Biochemist: This site is rich in lysine and arginine, with glutamates and small nonpolar patches mixed in. A binder has to pay for stripping water from those charges while also fitting the surface between them. What are the molecules?

Structural biologist: The target is a glutaredoxin-coupled arsenate reductase from Pseudomonadota, and the binder is a nanobody. Every structure and binding effect discussed here is a computational prediction, not a measurement.

Biochemist: The sequences follow, each numbered sequentially, with no antibody numbering scheme.

Target: MITYTLYHNPRCSKSRQTLSLLEQHGITPNIVLYLKTPPSPAILASCLTALGLSPRALLRTQEEAYTTLNLASEQCTDAQLLQAMSDNPALIERPIVMKQTADSCQAILGRPPENVLQLLSQ

Starting nanobody: QVQLVEYGGGSVQAGGYLRLSCVASGSISSIDSAGWYRQAPGKERELVASITYSGITNYADSVKGRFTISRDNAKNTVYLQMNSLKPEDTAVYYCAADIYDDDDTEYWGQGTQVTVSS

Here is the predicted structure of the unmutated complex.
């Protein structure tokens, strides 16, 4: 059984286009409106593992919270960065698409949306 | 108003290399995410490589290990280093990008021709 989850911002064109592309391929993903229901630090850690990324790679560093919380400081631990993203979900790069199978969990950023086609080829 | 211009196209022998650049002008805001696309005659346009503001990259399988996308945010420029070129890489290459705080608009360059002869 293969399931897809989309961490979705409806106000982001890349997120909407990613959803449309998944639907065009016959996929109805589980939708997480992460700005309204922020993922926990544990959920974010799972996303990062599937993406193969560090917490810093997922941060939108041009967001106001990045500066006001001084997240550029090298003294910020990974746990502190995950908590900051959970508390301020606008910091999270989007959209994230998770593909979960019996044997694996893979993820990709749908930015641009065509990147998600790489998840569909297997 | 934002304008993307591609540079660095041309003709090269198979096994050669080229470096494309895509320069954004007319905007105070920086390029957020960007991609290089290509379109060969009679074929659909395809995504070749992509890069986020923070530097997360992705590549089409056909170019992995040969092409490298990079960026210089101070110059508002995105690059594509193309090594070990093959005749199958012959296409018009397009840069596309979105701008921070203008997430609903995707900007496209006019394209630059790359021709790889055997």
């Amino acid at each position: 059984m293969i399931t897809y989850t989309l961490y979705h911002n409806p106000r982001c064109s890349k997120s909407r286009q990613t959803l449309s592309l998944l639907e065009q391929h016959g996929i109805t993903p589980n939708i997480v409106l992460y700005l309204k229901t922020p993922p926990s630090p544990a959920i974010l850690a799972s996303c990062l593992t599937a993406l193969g990324l560090s917490p810093r790679a997922l941060l939108r560093t041009q967001e106001e919270a990045y500066t006001t919380l001084n997240l550029a400081s090298e003294q910020c631990t990974d746990a502190q960065l995950l908590q900051a993203m959970s508390d301020n979900p606008a910091l999270i790069e989007r959209p994230i698409v998770m593909k979960q199978t019996a044997d694996s969990c893979q993820a990709i950023l749908g930015r641009p949306p065509e990147n998600v086609l790489q998840l569909l080829s297997q | 108003q934002v304008q993307l211009v591609e540079y660095g196209g041309g003709s090269v022998q198979a096994g050669g290399y080229l470096r494309l650049s895509c320069v954004a002008s007319g905007s105070i805001s920086s390029i957020d995410s960007a991609g290089w696309y290509r379109q060969a005659p009679g074929k659909e346009r395809e995504l070749v490589a992509s890069i986020t503001y923070s530097g997360i990259t992705n590549y089409a399988d056909s170019v992995k290990g040969r092409f490298t996308i990079s960026r210089d945010n101070a110059k508002n420029t995105v690059y594509l280093q193309m090594n070990s070129l093959k005749p199958e890489d012959t296409a018009v290459y397009y840069c596309a990008a979105d701008i921070y705080d203008d997430d609903d608009t995707e900007y496209w360059g006019q394209g630059t021709q790359v021709t790889v002869s055997s």

How do they meet?

Structural biologist: The binder's acidic CDR3 faces the target's Lys14, Arg16 and Arg111, and Asp32 in CDR1 also pairs with that last arginine. CDR2 runs along the target's Leu53, Ala57, Asn115 and Gln118, while the binder's framework residues Tyr37 and Leu47 meet the target's Glu114. This design is our first reference, and each variant is compared with the best so far.

Biochemist: What does I56P/D103P do, in CDR2 and CDR3?

Structural biologist: Predicted binding is much weaker. Pro56 still touches the target's Leu53 and Ala57 but misses Leu109. Pro103 keeps backbone hydrogen bonding to the target's Ser13 but gives up the salt bridges to Arg94 and Arg111. Lost charge pairing and proline's backbone restrictions are both plausible causes.

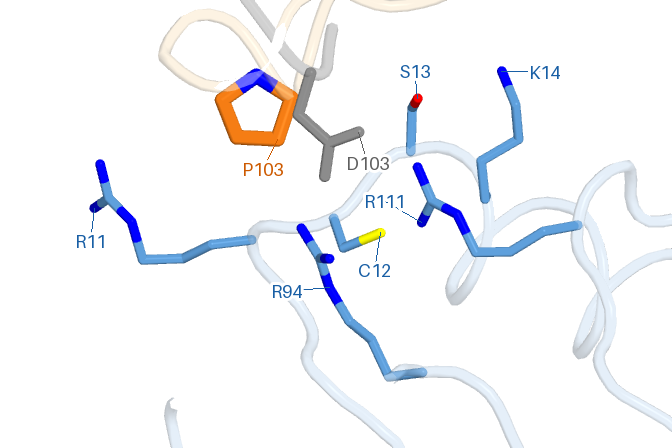
D103P is shown near the target's Ser13, Arg94 and Arg111, with the old side chain gray, the new one orange and target residues blue. Only one of the repeated predictions is pictured each time, with dashes for its possible hydrogen bonds; the text counts only contacts that most of the models share.

Biochemist: And D104Y, in CDR3?

Structural biologist: This variant is far less likely to bind, by the model. Asp104 forms a salt bridge with the target's Arg16, whereas tyrosine only lies against it, and some CDR2 contacts slip too. I infer that a neutral ring is a poor replacement for the complementary charge.

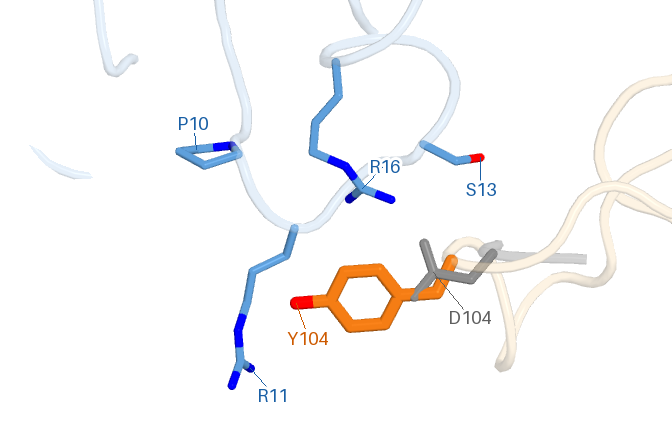
D104Y is shown with the target's Ser13 and Arg16.

Biochemist: How about S50R/Y59W/E106A?

Structural biologist: Predicted binding is sharply reduced, and the model cannot place the binder reliably. In the reference, Ser50 sits against the target's Pro112 and hydrogen-bonds to Asn115, Tyr59's backbone bonds to the target's Gln118, and Glu106 pairs with the target's Lys14. Arginine may crowd the first spot, and alanine cannot pair with lysine, but the effects are inseparable.

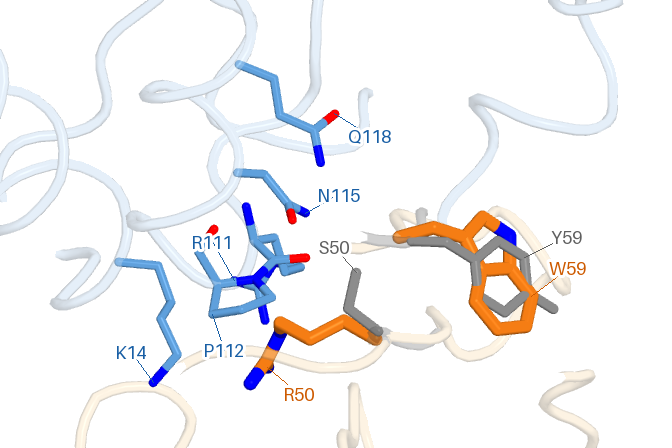
S50R/Y59W is laid onto the earlier design's pose, near the target's Pro112, Asn115 and Gln118.

Biochemist: What happens with N58R/D98N/Y100W?

Structural biologist: Predicted binding is weaker. Arg58 preserves the asparagine's contacts with the target's Asn115 and Gln118 and adds Ile108. Asn98 trades a salt bridge to the target's Arg111 for a hydrogen bond to Lys14. Trp100 spreads across the target's Arg60, Gln62 and Glu63, without tyrosine's hydrogen bonds. The added surface may not make up for the polar losses.

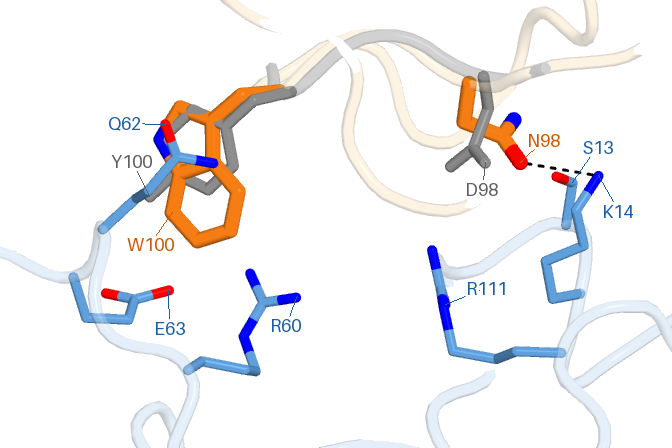
Y100W/D98N is shown with the target's Lys14, Arg60, Gln62, Glu63 and Arg111.

Biochemist: Where does S50E/S54V/D104N land?

Structural biologist: Predicted binding is much weaker, with no dependable pose to inspect. Glutamate brings bulk and charge to Ser50's place beside the target's Pro112. Valine lacks the hydroxyl with which Ser54 bonds to the backbone of the target's Ala57, and Asn104 lacks the charge that pairs with the target's Arg16. Any of these could contribute.

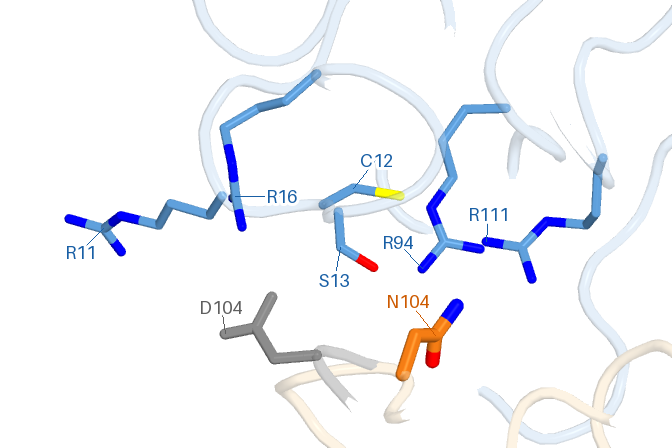
D104N is laid onto the earlier design's pose, near the target's Ser13 and Arg16.

Biochemist: What about I56S/D98E/E106L?

Structural biologist: By the model, it is far less likely to bind, and its placement is uncertain. Serine puts a small polar group where isoleucine meets the target's Leu53, Ala57 and Leu109. Glu98 keeps its charge but changes its reach toward the target's Arg111, and Leu106 cannot form a salt bridge with the target's Lys14. No single culprit emerges.

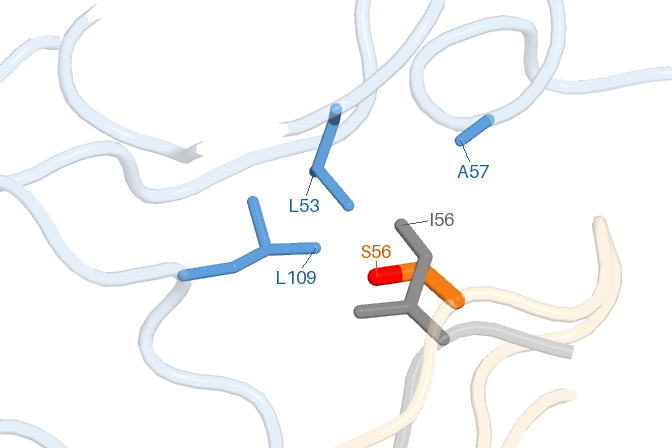
I56S is shown with the target's Leu53, Ala57 and Leu109.

Biochemist: And D98Y/Y100L/D104F, all in CDR3?

Structural biologist: Predicted binding is greatly reduced, again without a trustworthy pose. The substitutions remove the carboxylates facing the target's Arg111 and Arg16, along with tyrosine's hydrogen bonding at Gln62 and Glu63. Such a hydrophobic loop probably suits this charged surface badly.

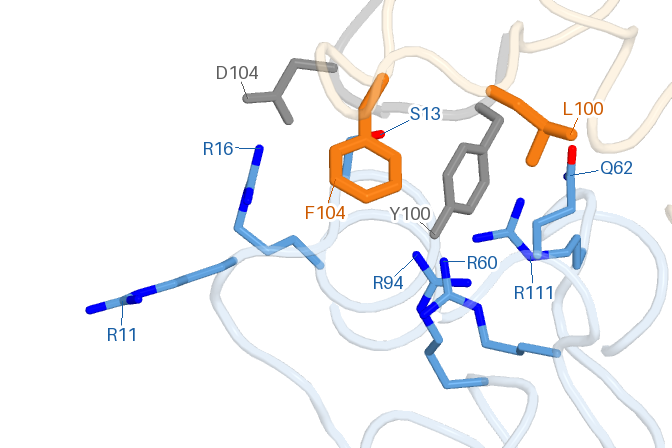
D104F/Y100L is laid onto the earlier design's pose, near the target's Arg16, Arg60 and Gln62.

Biochemist: What does Y59M do alone, in CDR2?

Structural biologist: Predicted binding is essentially unchanged. Tyr59 reaches the target's Gln118 through its backbone, so the ring itself probably matters little. Met59 only grazes that glutamine, while the binder's Asn58 gains a hydrogen bond to the target's Asn115. The reference stays.

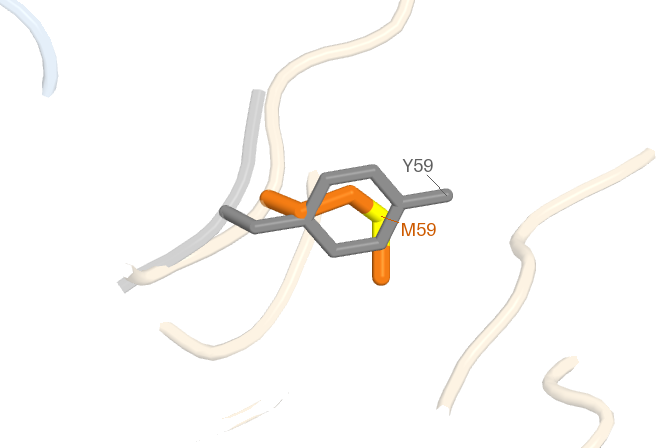
Y59M is shown, with no target residue close enough to draw.

Biochemist: And E106L alone, in CDR3?

Structural biologist: It is less likely to bind, by the model. Glutamate's salt bridge to the target's Lys14 disappears, and leucine finds no lasting contact. The binder's Asp98 picks up the lysine, but apparently that does not cover the loss.

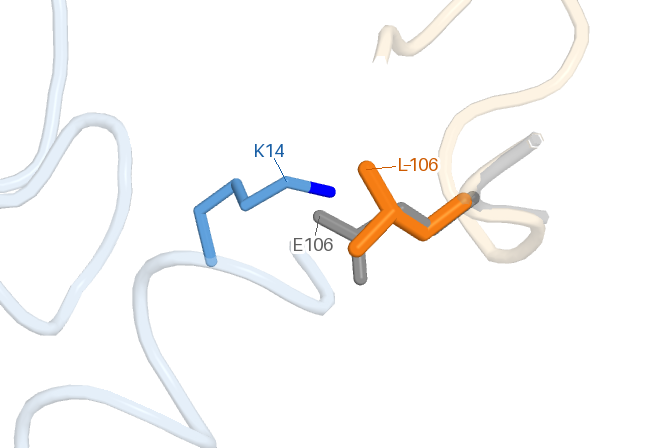
E106L is shown with the target's Lys14.

Biochemist: How does S33V/S50G/Y59M fare?

Structural biologist: Predicted binding is improved, and this becomes the reference. In CDR1, Ser33's hydrogen bond to the target's Arg111 gives way to valine nestling against Lys14, Arg111 and Pro112. Lysine and arginine have hydrocarbon stems, which may explain the fit. Gly50 makes little contact, but the binder's Leu47 and Asn58 gain contacts with the target's Asn115.

Met59 keeps the backbone bond to the target's Gln118. The binder's Asp98 switches from the target's Arg111 to Lys14, and hydrogen bonds to the target's Gln62 are lost. Since Y59M alone is neutral, I suspect the other substitutions, though neither is isolated.

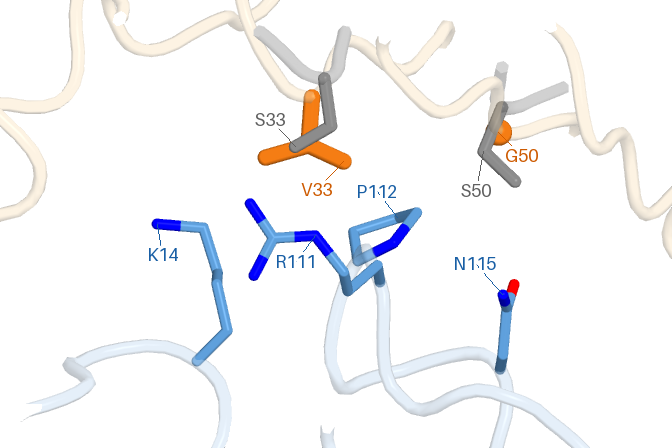
S33V/S50G is shown with the target's Lys14, Arg111, Pro112 and Asn115.

Biochemist: What comes of D32S/D103N, in CDR1 and CDR3?

Structural biologist: Predicted binding is far weaker. At binder position 32, the salt bridge to the target's Arg111 becomes a hydrogen bond. Asp103, which in this reference bonds to the target's Ser13 and pairs with Lys14, becomes an asparagine with no persistent contact. Removing both charges from a basic site is the likely cost, even though the binder's Glu106 engages that lysine.

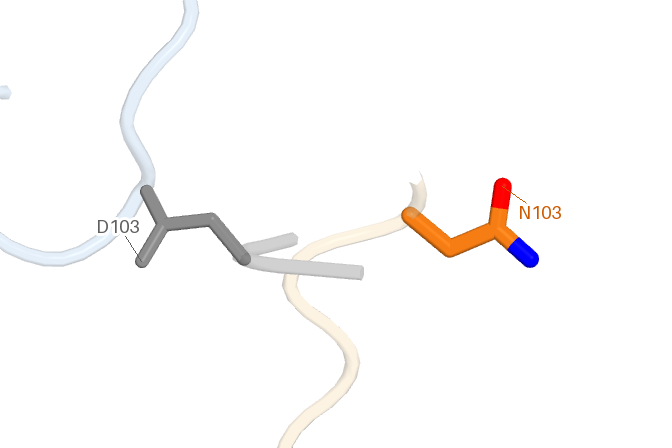
D103N is shown with the old binder laid onto the new pose, and no target residue close enough to draw.

Biochemist: And S54N/D102L, in CDR2 and CDR3?

Structural biologist: This one is more likely to bind, by the model, and takes over as the reference. Ser54 by now only brushes the target, whereas the longer asparagine hydrogen-bonds to the target's Thr61 and Leu59 backbone. Binder position 102 has no stable contact before or after. The binder's Glu106 regains the target's Lys14, while Asp103 lets go of the target's Ser13. Asn54 offers the clearest explanation, but Leu102 could act through the loop's shape or charge.

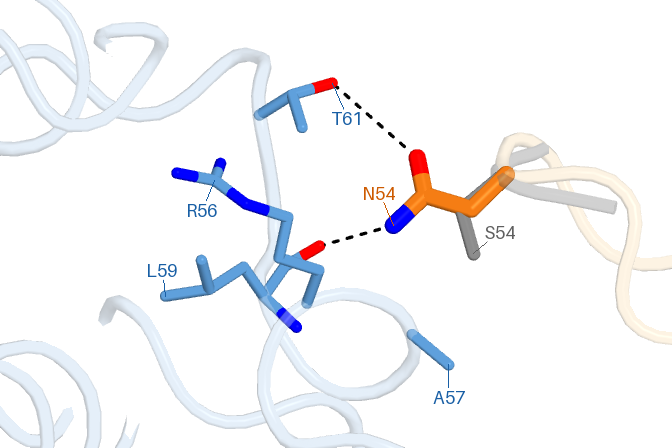
S54N is shown with the target's Arg56, Ala57, Leu59 and Thr61.

Biochemist: What about D101V, in CDR3?

Structural biologist: Predicted binding stays about the same. Neither aspartate nor valine holds a contact here, although the binder's Tyr53 gains a hydrogen bond to the target's Gln62. An acid without a partner seems dispensable. The reference keeps Asp101.

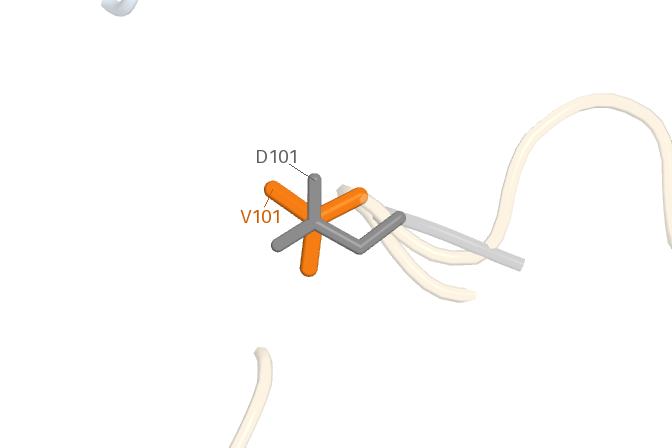
D101V is shown, with no target residue close enough to draw.

Biochemist: What does I56V do, in CDR2?

Structural biologist: Predicted binding is stronger, making this the new reference. Valine touches the target's Leu53 and Ala57 just as isoleucine does, and the binder's Asn54 gains a hydrogen bond to the backbone of the target's Arg56. Trimming one carbon may let the loop settle while keeping a branched, nonpolar side chain on that patch.

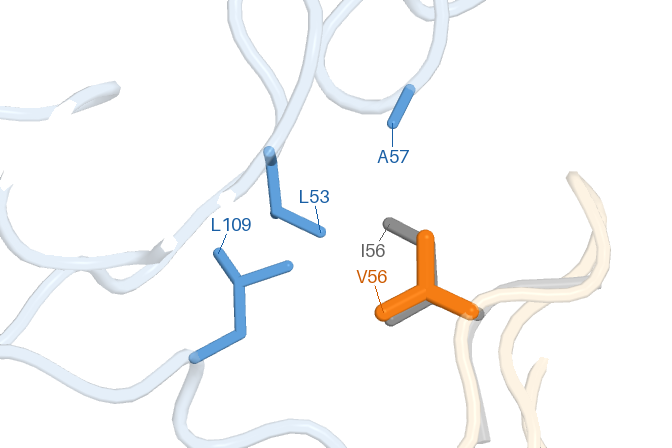
I56V is shown with the target's Leu53, Ala57 and Leu109.

Biochemist: And D32N/V56P?

Structural biologist: Predicted binding is heavily reduced. Asn32 escapes a nearby like charge, the target's Glu93, but has only a hydrogen bond to Arg111 in place of the salt bridge. Pro56 keeps valine's contacts, and the binder's Asp101 even gains salt bridges to the target's Arg60, Arg94 and Arg111. The contacts alone therefore do not explain the drop. Neutralizing Asp32 and constraining CDR2 both remain suspects.

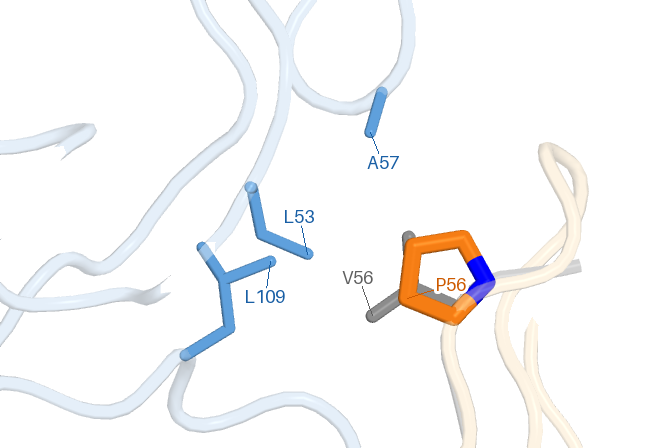
V56P is shown with the target's Leu53, Ala57 and Leu109.

Biochemist: How about Y100G, in CDR3?

Structural biologist: Predicted binding is about level. Tyrosine's contact with the target's Gln62 goes, and glycine makes none that lasts. The binder's Asp32 also ceases to sit close to the target's Glu93, which might offset the loss. The reference retains Tyr100.

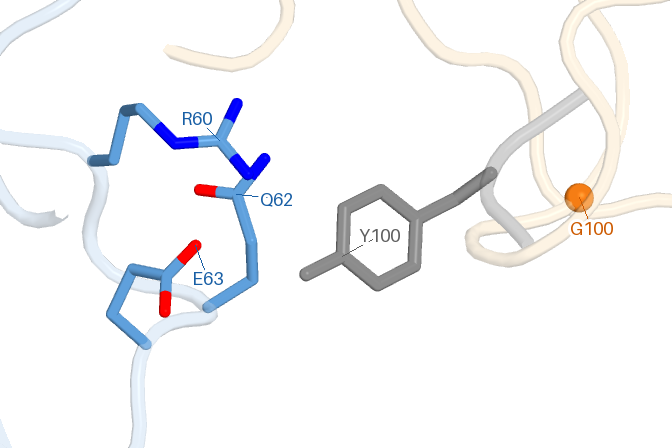
Y100G is shown with the target's Arg60, Gln62 and Glu63.

Biochemist: Which design is best overall?

Structural biologist: The one carrying S33V/S50G/S54N/I56V/Y59M/D102L. Its predicted binding is far stronger than the starting design's, and the model is confident in its interface.

Final nanobody: QVQLVEYGGGSVQAGGYLRLSCVASGSISSIDVAGWYRQAPGKERELVAGITYNGVTNMADSVKGRFTISRDNAKNTVYLQMNSLKPEDTAVYYCAADIYDLDDTEYWGQGTQVTVSS

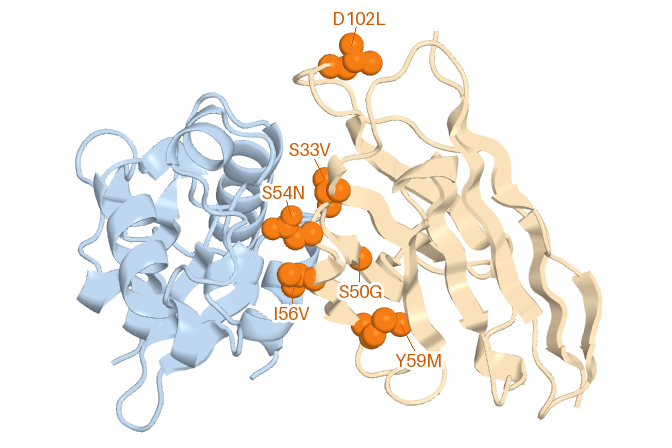
The whole final complex has the target in pale blue, the binder in pale orange and the side chains that differ from the start as orange spheres.

Biochemist: So what does this target want from a binder?

Structural biologist: The predictions favor carboxylates placed opposite its basic residues: the binder's Asp104 facing Arg16, Asp98 and Glu106 facing Lys14, and Asp32 facing Arg111. Single substitutions support this at 104 and 106, while the evidence at 32 and 98 comes from combinations.

They also favor compact nonpolar side chains, with the binder's Val56 on the target's Leu53 and Ala57 and, less certainly, Val33 and a minimal Gly50 by the target's Pro112. The binder's Asn54 and Asn58 supply amide hydrogen bonds, to the target's backbone and to its Asn115 and Gln118 respectively. Framework residues Tyr37 and Leu47 remain against the target's Glu114, though their importance is untested.

Binder positions 59, 100 and 101 tolerate the single substitutions tried. The predictions argue against neutralizing paired acids and, more tentatively, against replacing Asp103, putting long charged side chains at 50, or putting proline or serine at 56.